# Editing a helical minibinder against UPF0235 protein H8F25_00490

The target is H8F25_00490, a UPF0235 family protein from Synechococcaceae. The binder sits on a patch of its strands, bordered by charged loops and a helical segment.

Target sequence: MTGHRHRSPSRHNATAAEHQEEGAKALAVWIQPRASRDAVVGEREGMVAIRLQAPPVDGAANAALLRFLARRLGCPTTAVQLLRGERSRCKWVAVEGVPAAELKRRLLALGDT

Starting minibinder, 71 residues: SWNDLFRNPGFDPRGMIDELSGLIDRLERAVRAAEEAGDTERARFLRDLLERVERFDDRFNREFVKFLAAQ

Structure prediction before any mutation:
Amino acid sequence: MTGHRHRSPSRHNATAAEHQEEGAKALAVWIQPRASRDAVVGEREGMVAIRLQAPPVDGAANAALLRFLARRLGCPTTAVQLLRGERSRCKWVAVEGVPAAELKRRLLALGDT
Amino acid sequence: SWNDLFRNPGFDPRGMIDELSGLIDRLERAVRAAEEAGDTERARFLRDLLERVERFDDRFNREFVKFLAAQ
């Protein structure tokens, strides 16, 4: 969407503290599509690397990512949000009520399963 | 340096991520349109540009993740 920018509550750029708080909520994941199965591969350069069977077309990989995360965390899919990176291999996700550090810890602890 | 950029209060890294996503979408559409029109030269040019933007998008996101982790 290239429509008009809607910045609430402020029209100022984010401060260092605001960057820290948003980083505390959103986790960056790196996506490898067309894999033989869905799996957490590990950590790579600060990101959680995730392998998905879904092809990288028509949002299929995005939908598969949200379902995969919900399944591994035992939460409803509606609690998982793709915040940024719809067209990128690096995607920013959040899970309602779960800090990013906890999300990362839980995903990495489950390993390649 | 990437750190100097991200520490600049006039710079909005998350806004940049959103803008890069929009640019990739527009370039993907433009490549498709050129291919459908049979404009091989334009399609090739646009595909090369798209790849360069995608590489920068990947690098930008990786550097921002590193910056956030160091905070």

At the start, binder helix 2 faces target H19, E22, R84 and R87. Binder helix 3 covers target G46, M47, C90 and W92 and makes polar contacts with target E45 and S88.

All structures and effects here are computed predictions, and none has been confirmed by experiment. Each candidate edits the best binder so far, which I call the template, and is compared with it.

## Candidate 1: F64L

Binder F64, in helix 3, rests against target W92. Swapping it for leucine is predicted to destabilize the complex. The candidate has no reliable pose, so I can only infer that, in this template, the smaller side chain covers the tryptophan less well.

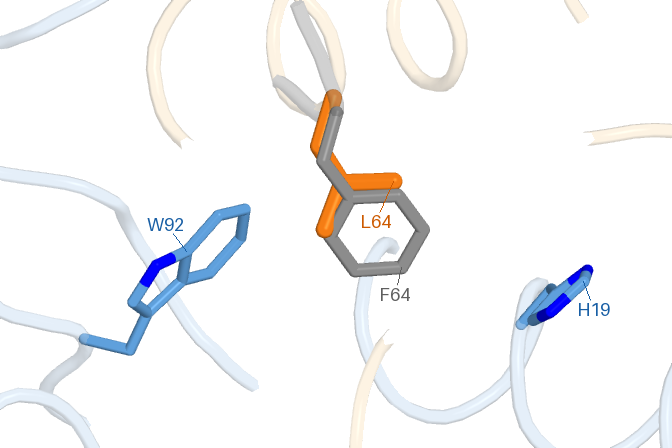
Binder edit F64L beside target H19 and W92, with the old side chain gray, the new one orange and target residues blue. Each close-up shows one of several predicted models, with close polar atoms joined by dashes; some don't hold up in repeat predictions, and the text doesn't count them.

## Candidate 2: R14K and I17Y

In binder helix 2, R14 hydrogen bonds to target H19 and forms a salt bridge with target E22, while both R14 and I17 lie against target R84. The candidate is expected to be a weaker binder. Its placement is uncertain. Lysine may not reproduce arginine's hydrogen bonding, or tyrosine may be too bulky.

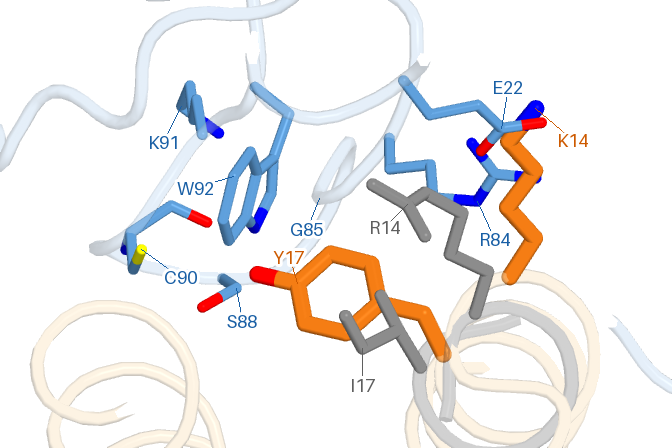
R14K and I17Y overlaid on the template's pose, with target residues including E22, R84 and W92.

## Candidate 3: F64D

Here binder F64, the ring against target W92, becomes aspartate. This is predicted to destabilize the complex, and no dependable pose emerges. Aspartate, like leucine, gives up aromatic surface, and burying its charge beside tryptophan would probably be costly.

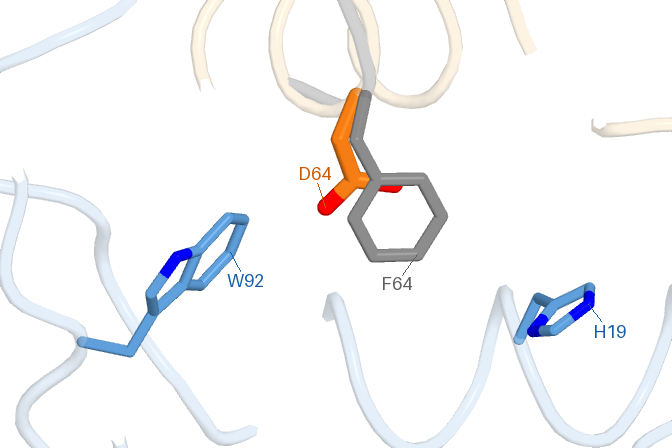
F64D superimposed on the template's pose, near target H19 and W92.

## Candidate 4: D25A and N61T

Binder D25 in helix 2 forms a salt bridge with target R87. Binder N61 in helix 3 touches target C90 and hydrogen bonds to target W92. With alanine and threonine in their places, a weaker binder is expected. The new contacts cannot be read with confidence, but losing either polar interaction could be responsible.

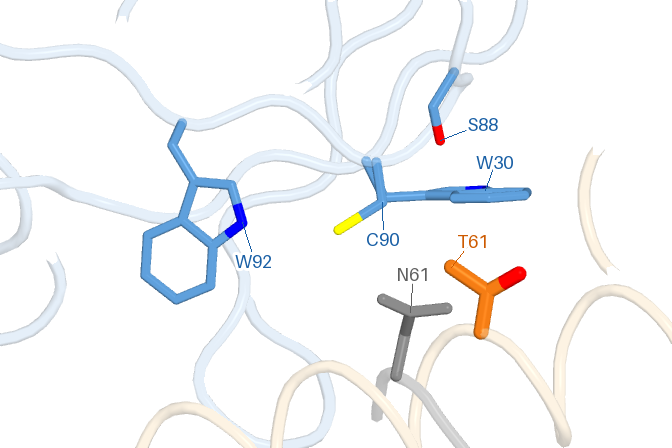
N61T among target W30, S88, C90 and W92.

## Candidate 5: I17H

Binder I17, which leans on target R84, becomes histidine. The edit is predicted to destabilize the complex and leaves the pose unresolved. Arginine has a nonpolar stem beneath its charged tip, and isoleucine plausibly suits that stem better than a polar ring does.

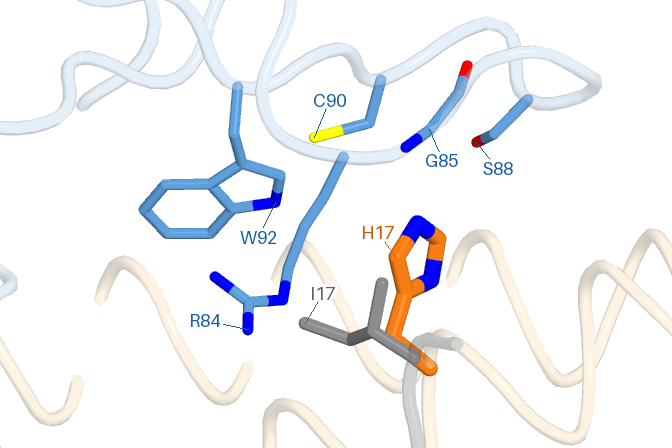
I17H laid onto the template's pose, with target residues including R84, C90 and W92.

## Candidate 6: D18P and D57L

Binder D18 in helix 2 pairs with the charge of target R84, and binder D57 in helix 3 hydrogen bonds to target S88. Changing them to proline and leucine is expected to give a weaker binder. There is no trustworthy pose to inspect. Neither new side chain can make the old polar contact, and proline may also distort the helix.

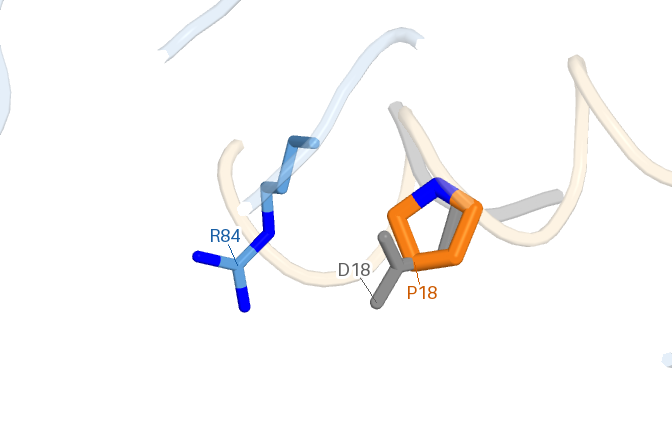
D18P overlaid on the template's pose beside target R84.

## Candidate 7: E54Q

Binder E54, in helix 3, has no consistent contact with the target. Converting it to glutamine is predicted to stabilize the complex greatly, and this candidate becomes the template.

Binder Q54 only grazes target R89, while binder D58 gains contact with target W30. These modest changes don't explain so large an effect. Possibly, removing a negative charge near binder D57 and D58 helps the helix settle against the target.

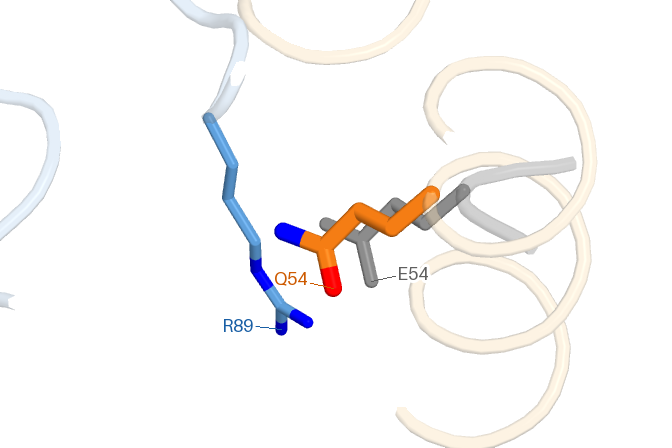
E54Q and target R89.

## Candidate 8: P9H and D18Q

Binder P9 sits in a loop without a regular target partner, while binder D18 makes the salt bridge to target R84. With histidine and glutamine there, the candidate is expected to be a much weaker binder. It cannot be placed reliably. Neutralizing D18 is a likely cause, although removing proline could also loosen the loop.

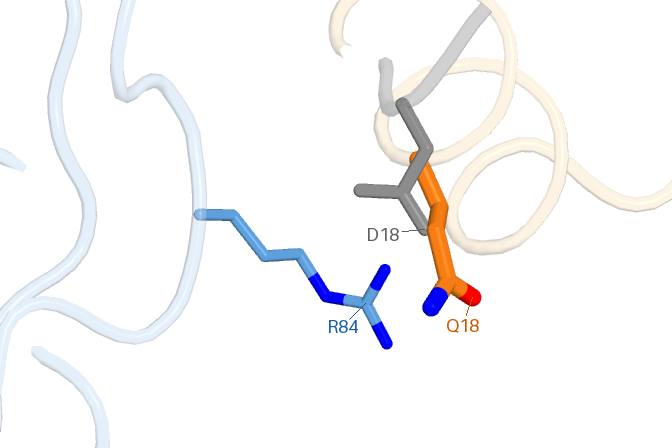
D18Q next to target R84.

## Candidate 9: R14T and I24A

In this template, binder R14 engages target H19, E22 and R84 through packing and polar bonds, and binder I24 lies against target R87. Shortening both is predicted to destabilize the complex severely. Binder T14 keeps only the packing against target R84, and A24 has no lasting contact. Lost coverage at either site could account for the result.

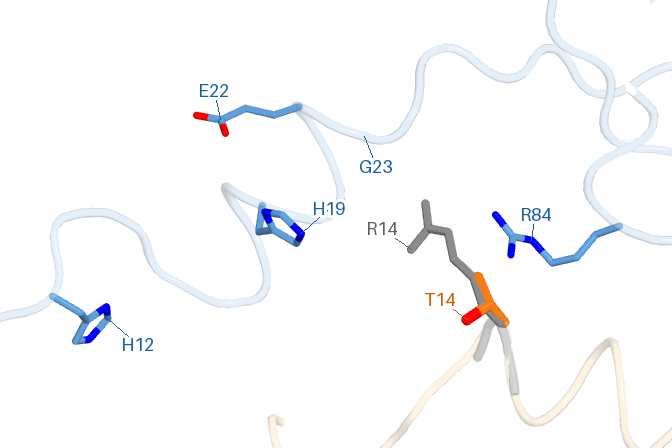
R14T with target H12, H19, E22, G23 and R84.

## Candidate 10: R14F and R62M

Binder R14 bonds with target H19 and E22, with its positive charge near that of target R84. Binder R62, in helix 3, forms a salt bridge with target E45 and touches target M47. Substituting phenylalanine and methionine is expected to make a stronger binder, and both edits join E54Q in the template.

Binder F14 packs against target E22, R84 and W92, and binder M62 against target E45 and M47. Binder L68 and Q71 also reach target Q20. Added packing and less charge repulsion probably outweigh the lost salt bridges, though neither edit can be credited alone.

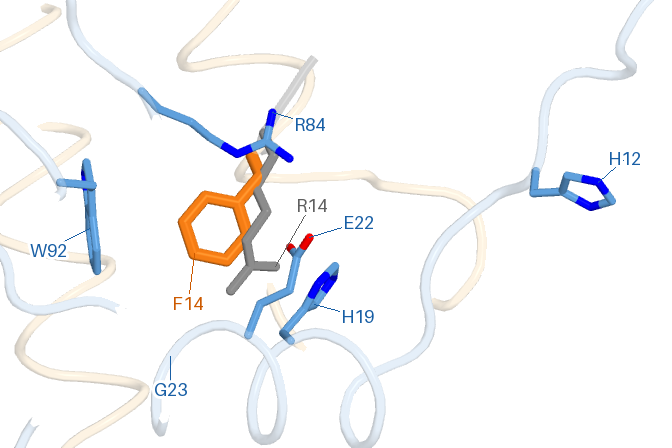
R14F with target residues including H19, E22, R84 and W92.

## Candidate 11: F11Y and D18L

Binder F11, in a loop, hydrogen bonds through its backbone to target H19, and binder D18 pairs with target R84. Editing them to tyrosine and leucine is predicted to destabilize the complex sharply.

Binder Y11 holds no steady contact, L18 merely brushes target R84, and binder L68 loses target Q20. Every replacement of D18 so far points to the value of its salt bridge, but each comes with a second edit.

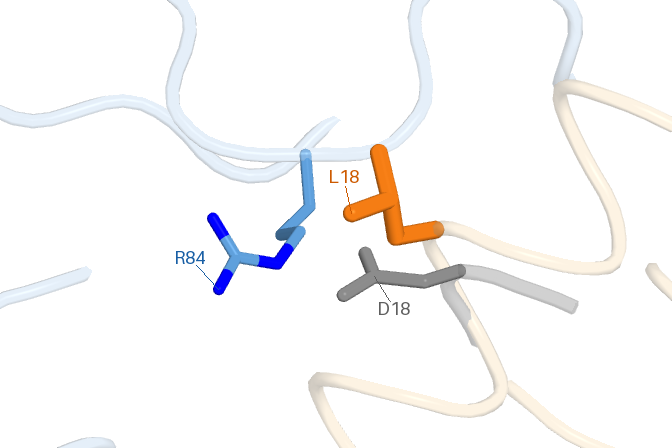
D18L beside target R84.

## Candidate 12: N8H and F14N

Binder N8 is a loop residue with no persistent target contact, whereas binder F14 lies against target E22, R84 and W92. Histidine and asparagine at these positions are expected to make a far weaker binder. The pose is uncertain, but a small amide probably cannot fill the space the ring occupies. N8H may contribute too.

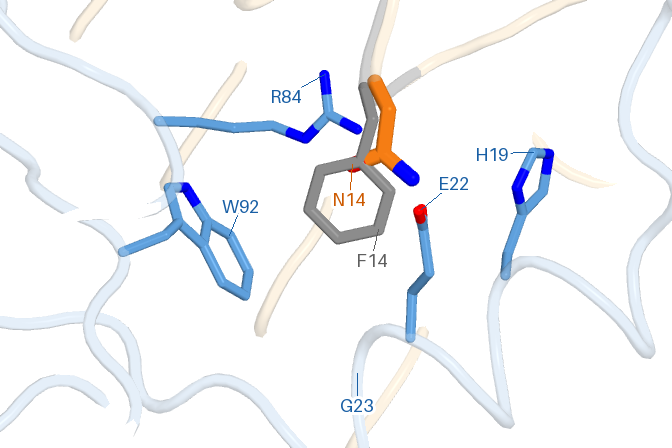
F14N superimposed on the template's pose, with target H19, E22, G23, R84 and W92.

## Candidate 13: V65I

Binder V65, in helix 3, nestles against target G46, M47 and W92, and isoleucine lengthens it by one carbon. The edit is predicted to destabilize the complex greatly.

Binder I65 keeps those partners and adds target A28, but binder L68 loses target W92. The site probably fits valine closely, so extra bulk shifts the next helical turn. Gaining a contact at the edited residue can cost one elsewhere.

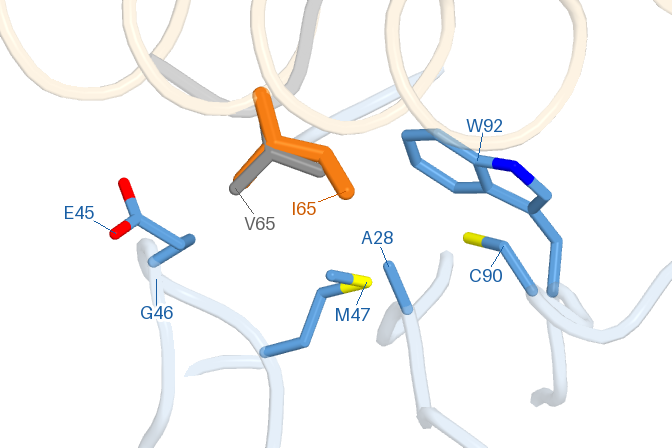
V65I among target residues including A28, G46, M47 and W92.

## Candidate 14: R55K

Binder R55, in helix 3, makes only glancing contact with target R89. Lysine here is predicted to leave the stability of the complex about the same, and the template is retained. K55 makes the same marginal contact with the same charge, which likely explains the indifference.

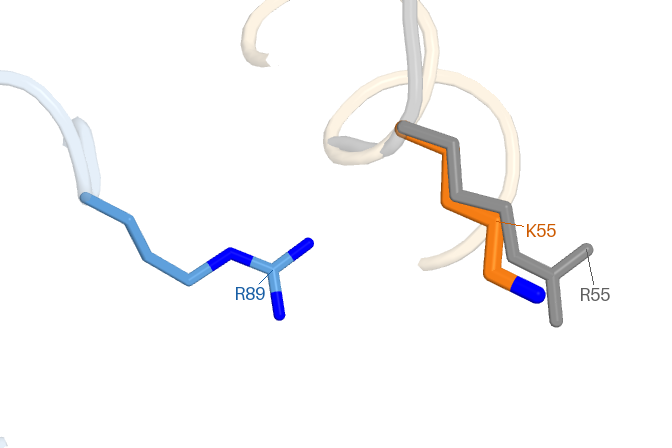
R55K near target R89.

## Candidate 15: S21D and F64L

Binder S21, in helix 2, hydrogen bonds to the backbone of target R87. Binder F64 now touches both target H19 and W92. Together, the edits are predicted to stabilize the complex, and both enter the template.

Binder D21 lies along target G85, E86 and R87 and hydrogen bonds to the backbone of the latter two, despite the nearby negative charge of E86. Binder L64 retains only target W92. Aspartate is a good acceptor for backbone NH groups, so a better grip on this loop is a plausible reason. F64L alone is unfavorable in candidate 1, but the template has changed since, so its contribution here is unknown.

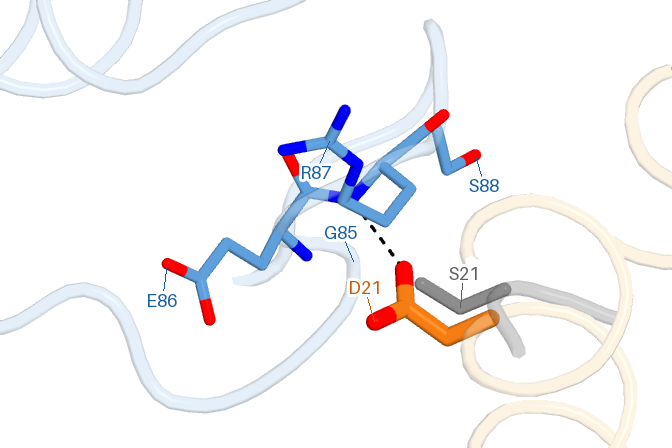
S21D alongside target G85, E86, R87 and S88.

## Candidate 16: M62F and V65H

Binder M62 contacts target W30, E45 and M47, and binder V65 sits against target G46, M47 and W92. With rings at both positions, a much weaker binder is expected. No credible pose is available. Crowding is a reasonable guess given V65I, and histidine would also bring polarity to a largely nonpolar patch.

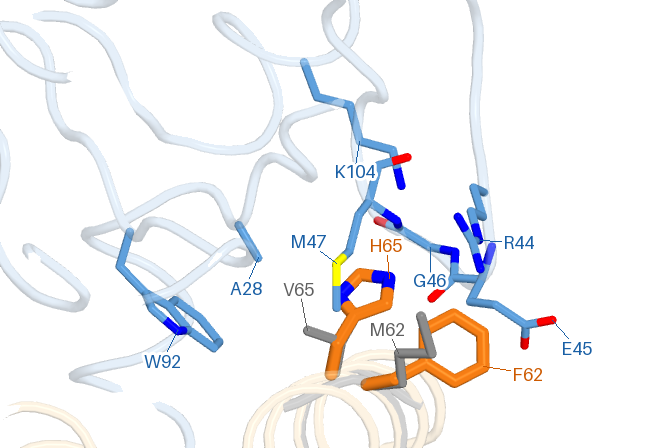
V65H and M62F laid onto the template's pose, with target residues including E45, G46, M47 and W92.

## Candidate 17: M62L and Q71F

Binder M62 spans target W30, E45 and M47, while the binder's terminal Q71 touches target Q20. Leucine and phenylalanine here are predicted to destabilize the complex. Binder L62 keeps target E45 and M47 but misses W30, and binder F71 still meets target Q20. Methionine's longer, flexible chain may fit better, although Q71F could share the blame.

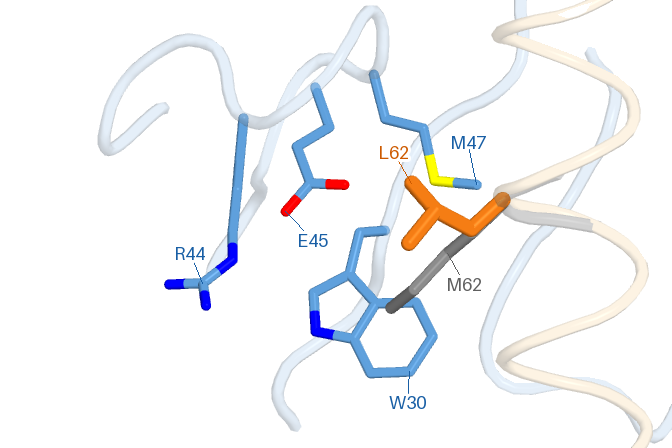
M62L with target W30, R44, E45 and M47.

## Candidate 18: G15Y and M16W

Binder G15 and M16, in helix 2, have no regular target partners. With tyrosine and tryptophan there, the candidate is expected to bind about as well as the template, which stays in place. Neither ring finds a steady contact, which probably explains why the bulk matters so little. Binder D21 is no longer close to the like charge of target E86, with no evident benefit.

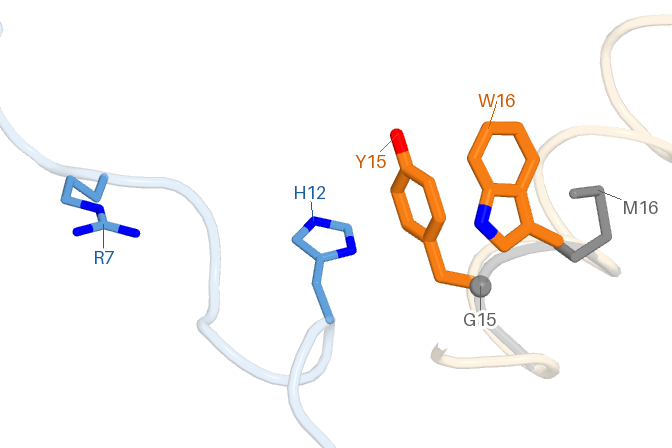
G15Y and M16W with target R7 and H12.

## The resulting design

The best design is candidate 15, which carries R14F, S21D, E54Q, R62M and F64L. It is expected to be a much stronger binder than the starting design, and its interface is predicted with confidence.

Final sequence: SWNDLFRNPGFDPFGMIDELDGLIDRLERAVRAAEEAGDTERARFLRDLLERVQRFDDRFNMELVKFLAAQ

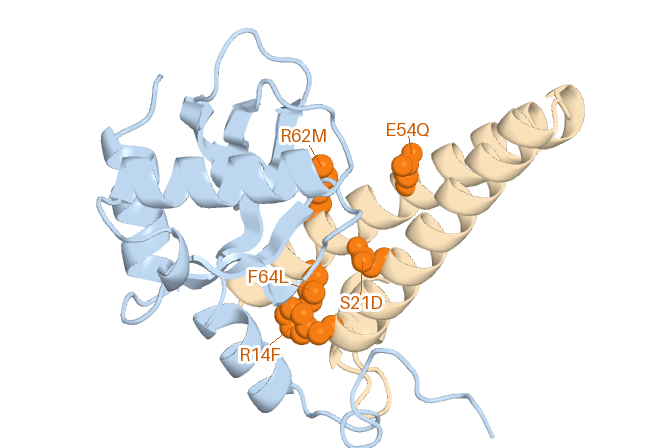
The whole final complex, with the target pale blue, the binder pale orange and side chains that differ from the start as orange spheres.

## What this target wants from a binder

The predictions favor closely fitted nonpolar side chains around target W92 and M47. Binder F14, I17, L64, V65 and L68 surround that tryptophan, and binder N61 hydrogen bonds to it. Single edits support isoleucine over histidine at binder position 17 and valine over isoleucine at 65. Paired edits suggest an aromatic ring at 14 and a flexible methionine at 62, reaching target W30. Binder position 64 is best kept hydrophobic, with the choice of phenylalanine or leucine depending on context.

Along target R84 to R89, the predictions favor acids with specific partners. Binder D18 pairs with target R84, binder D25 and E28 with target R87, and binder D58 with target R89. Binder D21 holds the loop's backbone, and binder D57 bonds to target S88. Negative charge is not favored everywhere, since neutral glutamine does far better than glutamate at binder position 54.

The things to avoid, on these predictions, are extra bulk at binder position 65, an acid at 64, small polar residues at 14 and loss of the acid at 18, the last two inferred from paired edits. Large rings at 15 and 16 bring no expected gain.